Substitutions in a nanobody against an ArsR-type helix-turn-helix protein

A methionine on one helix of the target offers its flexible, nonpolar side chain to the nanobody, at a site that also takes in other helices and their adjoining loops. The target is an HTH arsR-type domain-containing protein from Actinomycetes.

Target sequence: MFATHRTSNLVRVRHQDVDPPVDQLRLTEVMAALSDPLRVGLVRLLADGVERNFGEFDAPVAKSTLSHHLRTLRAAGVTSSRNEGTRCFIRLRRDDLAARFPDLLDAVLASAVDDAVGDHVRLRSGEPGQCDPPG

Starting nanobody: QLQLVESGGGLVQAGGSLRLSCTASGSTIIMGWFRQGPGKEREFVASILWKSGTTYYVDSVKGRFTISRDNAKNTLYLQMNSLKSEDTAVYYCAALSRSNGQFTFHWGKGTRVTVSS

Structure prediction before any mutation:
Amino acid sequence: MFATHRTSNLVRVRHQDVDPPVDQLRLTEVMAALSDPLRVGLVRLLADGVERNFGEFDAPVAKSTLSHHLRTLRAAGVTSSRNEGTRCFIRLRRDDLAARFPDLLDAVLASAVDDAVGDHVRLRSGEPGQCDPPG
Amino acid sequence: QLQLVESGGGLVQAGGSLRLSCTASGSTIIMGWFRQGPGKEREFVASILWKSGTTYYVDSVKGRFTISRDNAKNTLYLQMNSLKSEDTAVYYCAALSRSNGQFTFHWGKGTRVTVSS
Repeated sequence: MFATHRTSNLVRVRHQDVDPPVDQLRLTEVMAALSDPLRVGLVRLLADGVERNFGEFDAPVAKSTLSHHLRTLRAAGVTSSRNEGTRCFIRLRRDDLAARFPDLLDAVLASAVDDAVGDHVRLRSGEPGQCDPPG
Repeated sequence: QLQLVESGGGLVQAGGSLRLSCTASGSTIIMGWFRQGPGKEREFVASILWKSGTTYYVDSVKGRFTISRDNAKNTLYLQMNSLKSEDTAVYYCAALSRSNGQFTFHWGKGTRVTVSS
């Protein structure tokens, strides 16, 4: 990956490793991020507004696969992430999504509950987790 | 499996109008239009949440294109006014649907719009 600067002064990083500004959220990326049942499950667990550590998520996939799904959500602007030491914490950007795409998240989540989309993703007492380094 | 059938494309002079239609065979959460011009990637044009009717548009079509739906006919429309040569593309209907515990994107086959000067 090479550097790209909006202000010509910042080193470019992969989109999956930054939280996009609210005014740069794109509907197609949000819809694509929400079209996977595992990612919908992750969003459902975050819908209560509680920030969750990476290690709290229990899903029937490898940790590297789970990490990729979280990066996809982050890159689309559905979630944001912060590090606290070696720990990675994830939060749903519900207000940002509502400001840019009114009703979209609620419509997806309501349909997901009706059809149990994402029920295979659950919370557990987890080991401290960290976001994977940029590839 | 959800099917999307587009119609309404054609040849039109710049400044003219066309109306695209897309009929869905089943329920959707959101439907929309994408387009792919010569040598370009497929890009978003407009979409509508099926239940609420909330609409979204790419900036380049705001004020010229209107997306709408007819719930009774399960049909999506795109009214395209003040057409420009830059609007020349294959227009694809797209939908996000829910089936068997999954959300799936569906694409129509596309309908060609050619805007001549």

Every structure and outcome here comes from computational prediction, with nothing measured at the bench. Residues are numbered sequentially along each chain, not by an antibody scheme. Each step is made on, and compared with, the best design so far, called the reference.

1. Methionine in place of the binder's Arg98 improves predicted binding and becomes the reference. The arginine, in CDR3, forms a salt bridge with target Asp115 and a hydrogen bond to the backbone of Ser111. Methionine gives up both but still lies against those residues and also reaches target Val117, which suggests that nonpolar contact is worth more here than the charge pair.

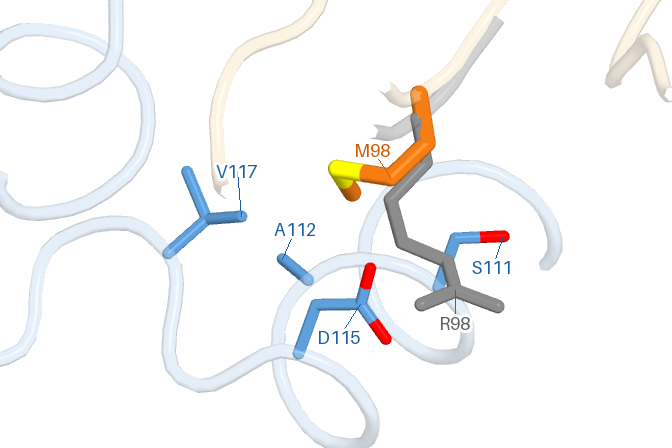
Methionine (orange) in place of Arg98 (gray), with target Ser111, Ala112, Asp115 and Val117 in blue. Each close-up shows one of several predicted models, with close polar atoms joined by dashes; the discussion ignores those that don't recur across predictions.

2. With tyrosine in place of Phe103, also in CDR3, predicted binding is greatly reduced. The phenylalanine sits among target Ser35, Val40, Val108, Ser111, Ala112 and Val117, whereas the variant cannot be placed reliably on the target. The added hydroxyl probably lacks room or a partner in this largely nonpolar hollow, and the reference stands.

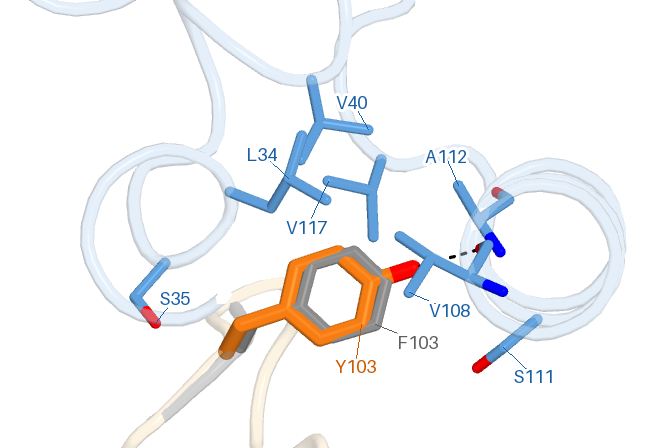
Tyrosine in place of Phe103, with target Ser35, Val40, Val108 and their neighbours.

3. Aspartate in place of Gly101 reduces predicted binding and is dropped. Glycine only grazes target Pro37 and Val117; aspartate does likewise and also brushes Asp115, while binder Leu49 gains contact with target Ala107. The cost may come from bringing like charges together, or from losing glycine's backbone freedom in CDR3.

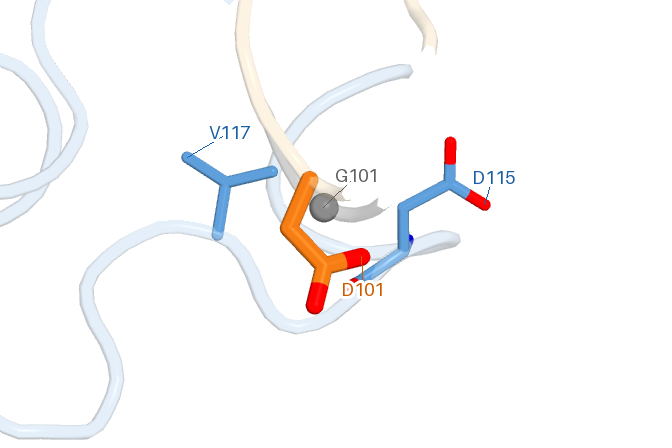
Aspartate in place of Gly101, with target Asp115 and Val117.

4. Leucine in place of Phe103 leaves predicted binding essentially unchanged, so phenylalanine stays. Leucine only skims target Leu34, Ser35, Val40 and Val108. Since the ring's much closer contacts can go at no clear cost, an aromatic side chain appears dispensable here.

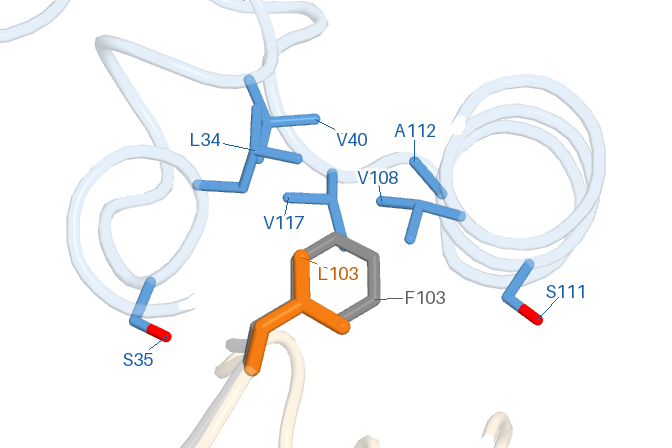
Leucine in place of Phe103, with target residues including Leu34, Ser35, Val40 and Val108.

5. For valine in place of Leu96, near the start of CDR3, predicted binding is about unchanged. Either side chain rests against target Met31, which seems to accept both aliphatic shapes. New contacts from binder Thr54 to target Asp103 and from binder Phe105 to target Ala32 bring no evident benefit, and the reference keeps leucine.

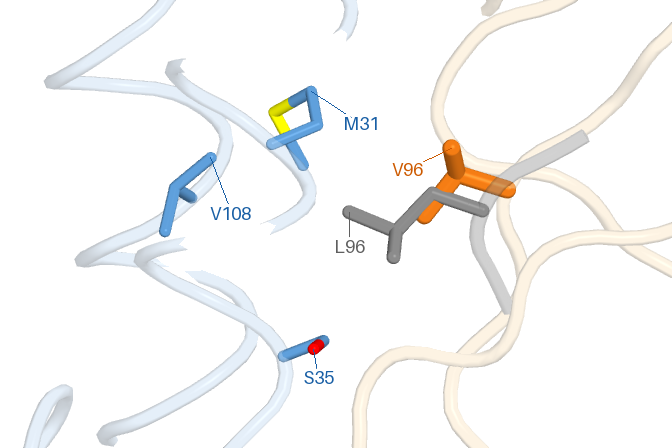
Valine in place of Leu96, with target Met31, Ser35 and Val108.

6. Serine in place of Thr54, in the CDR2 region, reduces predicted binding and is not kept. Threonine leans on target Pro102 and hydrogen-bonds to Asp103. Serine preserves the bond and settles against Asp103 but loses the proline, so threonine's methyl group may supply useful packing.

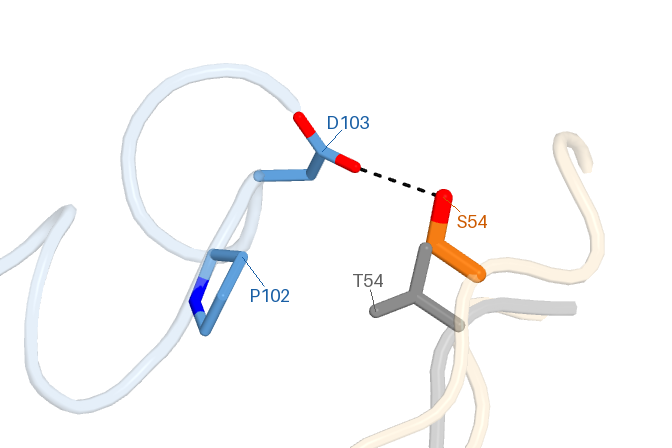
Serine in place of Thr54, with target Pro102 and Asp103.

7. Putting lysine in place of Thr54 also reduces predicted binding. Lysine lies against target Asp103, but the hydrogen bond and the Pro102 contact are gone, and no salt bridge appears. Elsewhere, binder Ile30 gains target Leu104 while binder Phe103 loses target Ser35. An opposite charge alone is apparently not enough, and threonine remains.

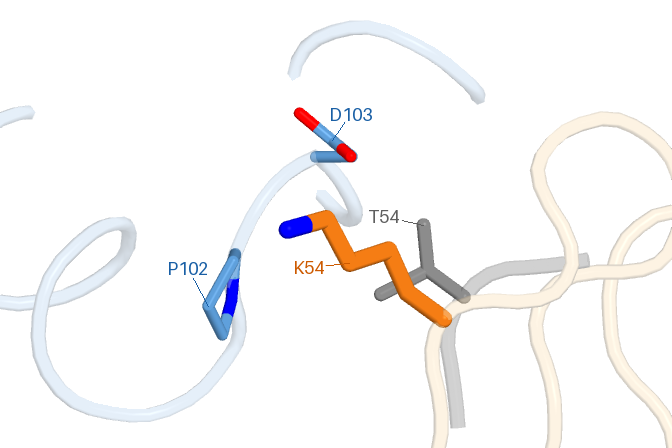
Lysine in place of Thr54, with target Pro102 and Asp103.

8. Alanine in place of Ile30, together with tyrosine in place of Gln102, sharply reduces predicted binding. In the reference, Ile30 of CDR1 meets target Leu27 and Met31, and Gln102 of CDR3 meets target Pro37. The variant has no dependable bound arrangement. Lost hydrophobic contact, added bulk or both could be responsible, and neither substitution is carried forward.

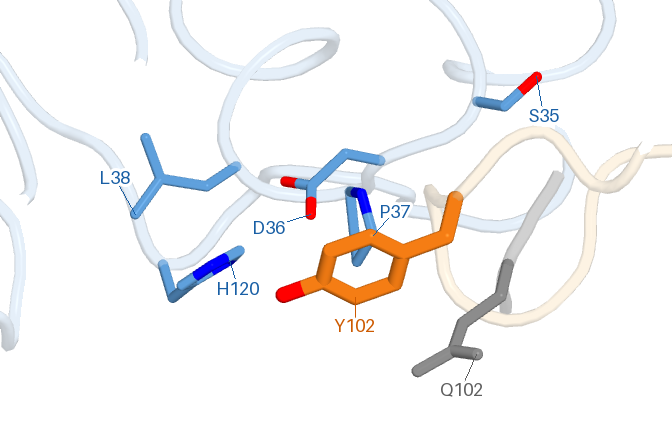
Tyrosine in place of Gln102, overlaid on the earlier design's pose, with target Ser35, Asp36, Pro37, Leu38 and His120.

9. With methionine in place of Thr54, predicted binding is reduced and the reference holds. Methionine keeps the contact with target Pro102 but forfeits the hydrogen bond to Asp103. Taken with serine and lysine, this suggests that threonine suits the target loop by offering a hydroxyl and a compact nonpolar surface together.

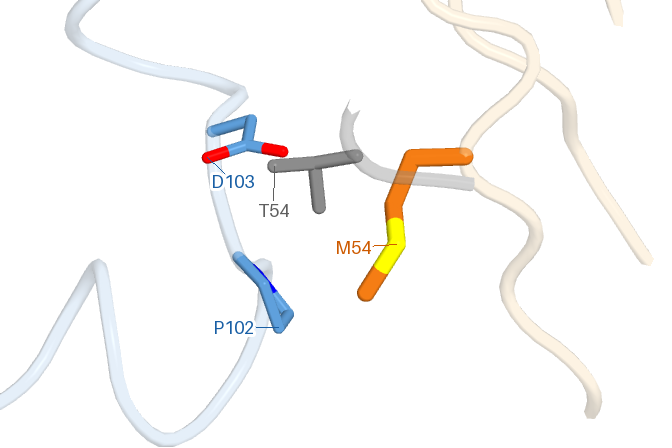
Methionine in place of Thr54, with target Pro102 and Asp103.

10. Tyrosine in place of Ile29 reduces predicted binding by a wide margin and is discarded. This CDR1 isoleucine sits against Ser111 on a target helix. The long, rigid ring may not fit there, but no trustworthy complex emerges for the variant, so there are no new contacts to confirm it.

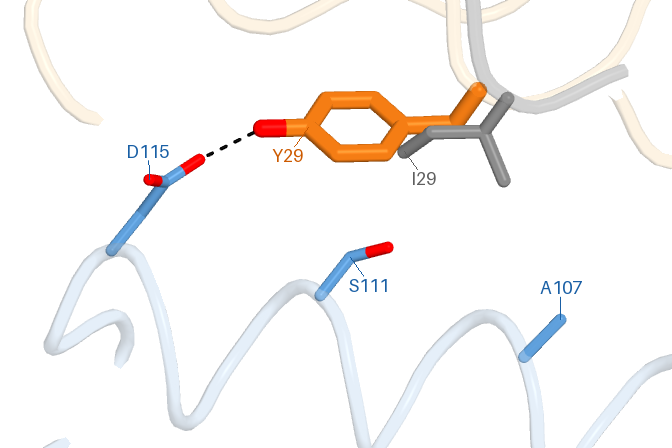
Tyrosine in place of Ile29, with target Ala107, Ser111 and Asp115.

11. Combining arginine in place of Met98 with tyrosine in place of Phe103 greatly reduces predicted binding, and neither is retained. Both reference residues touch target Ser111 and Val117, while the variant's placement is uncertain. Tyrosine alone has a similar effect in step 2, so it is the likelier cause, and restoring arginine does not rescue it.

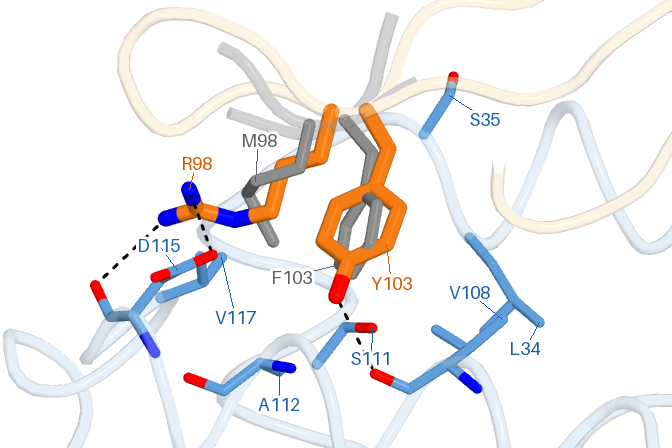
Arginine in place of Met98 and tyrosine in place of Phe103, with target residues including Ser111, Asp115 and Val117.

12. Phenylalanine in place of Gln102 gives reduced predicted binding, so glutamine stays. Both side chains lie against target Pro37. Aromatic rings often pair well with proline, and the contacts leave this loss unexplained.

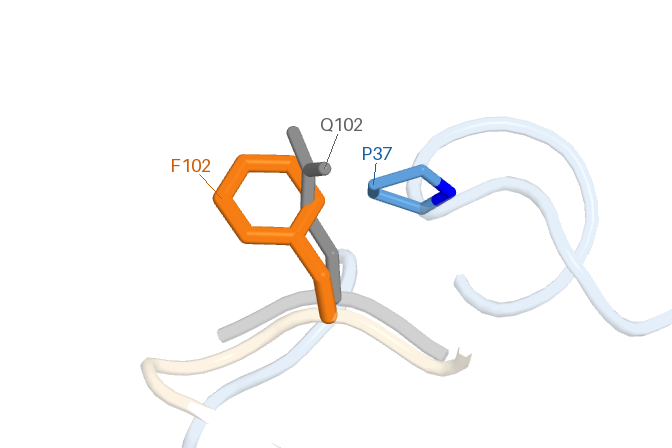
Phenylalanine in place of Gln102, with target Pro37.

13. With glycine in place of both Ser47 and Thr104, predicted binding is greatly improved, and this variant becomes the reference. Framework position 47 loses a glancing contact with target Leu27, while CDR3 position 104, previously without a steady partner, now grazes target Ser35. Other contacts shift as well: binder Ile29 gains target Val108, Met98 trades target Asp115 for Val40, Phe103 trades target Val108 for Asp36, and Gln102 leaves target Pro37. The glycines may let the binding loops settle differently, although their contributions cannot be separated.

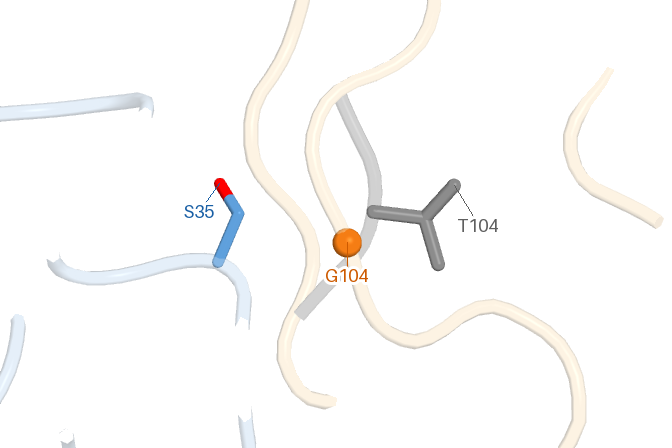
Glycine in place of Thr104, with target Ser35.

14. Isoleucine in place of Met98 reduces predicted binding and is set aside. It keeps target Ser111 and Val117 but exchanges Val40 for Asp115. Meanwhile, binder Phe103 shifts from target Asp36 and Pro37 to Val108 and Ala112. Methionine's longer, unbranched chain plausibly reaches nonpolar surface that isoleucine cannot.

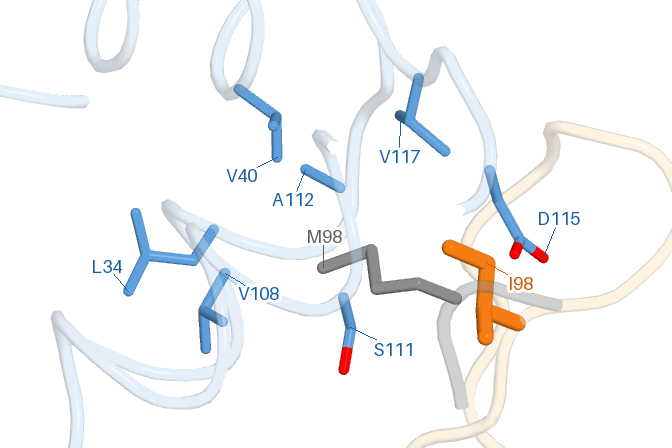
Isoleucine in place of Met98, with target Val40, Ser111, Asp115, Val117 and their neighbours.

15. Valine in place of Phe103 improves predicted binding and is adopted into the reference. It retains target Ser35, Asp36, Pro37 and Val117, giving up Val40. Binder Met98 regains target Asp115, and binder Gly101 forms a hydrogen bond with that aspartate, backbone to backbone. The smaller side chain may allow CDR3 to sit closer, though valine is tested only with the new glycines present.

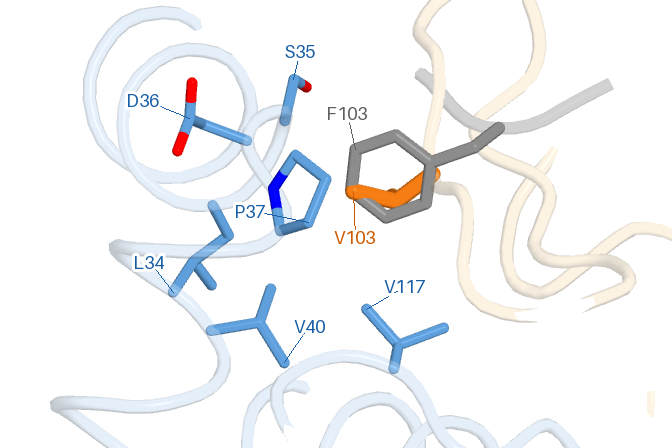
Valine in place of Phe103, with target Leu34, Ser35, Asp36, Pro37, Val40 and Val117.

The best design overall comes from step 15 and differs from the start by Gly47, Met98, Val103 and Gly104. Its predicted binding is greatly improved over the starting nanobody, and its interface is modelled with confidence.

Final nanobody: QLQLVESGGGLVQAGGSLRLSCTASGSTIIMGWFRQGPGKEREFVAGILWKSGTTYYVDSVKGRFTISRDNAKNTLYLQMNSLKSEDTAVYYCAALSMSNGQVGFHWGKGTRVTVSS

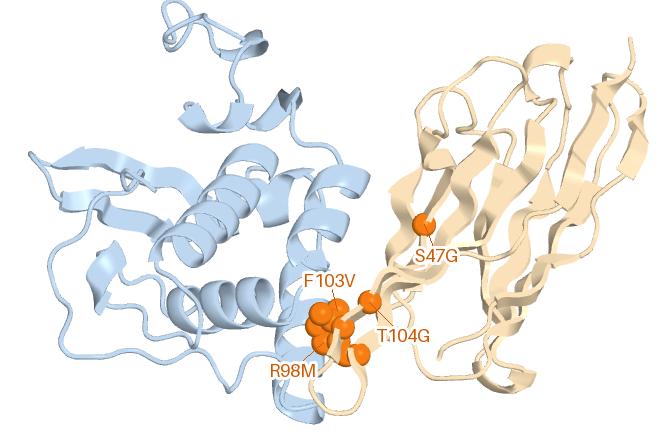
The whole final complex, with the target pale blue, the binder pale orange and the side chains that differ from the start as orange spheres.

Against this target, the predictions favor a mostly nonpolar binding face with well-placed hydrogen bonds. Binder Ile30 and Phe105 cover target Met31, with binder Phe34 and Phe44 nearby on target Thr28 and Leu27. Binder Ile29 and Leu49 line the target helix around Ala107. At the preceding loop, binder Tyr56 bonds to the backbone of target Pro102, and Thr54, the best of the residues tried at its position, bonds to target Asp103.

In CDR3, the predictions favor a long, flexible, uncharged side chain at 98 and a small aliphatic one at 103, in a design with glycine at 104 and at framework position 47. Leucine and valine serve about equally at 96. The choices to avoid are tyrosine at 29 or 103 above all, the pairing of alanine at 30 with tyrosine at 102, and, less severely, aspartate at 101 or phenylalanine at 102.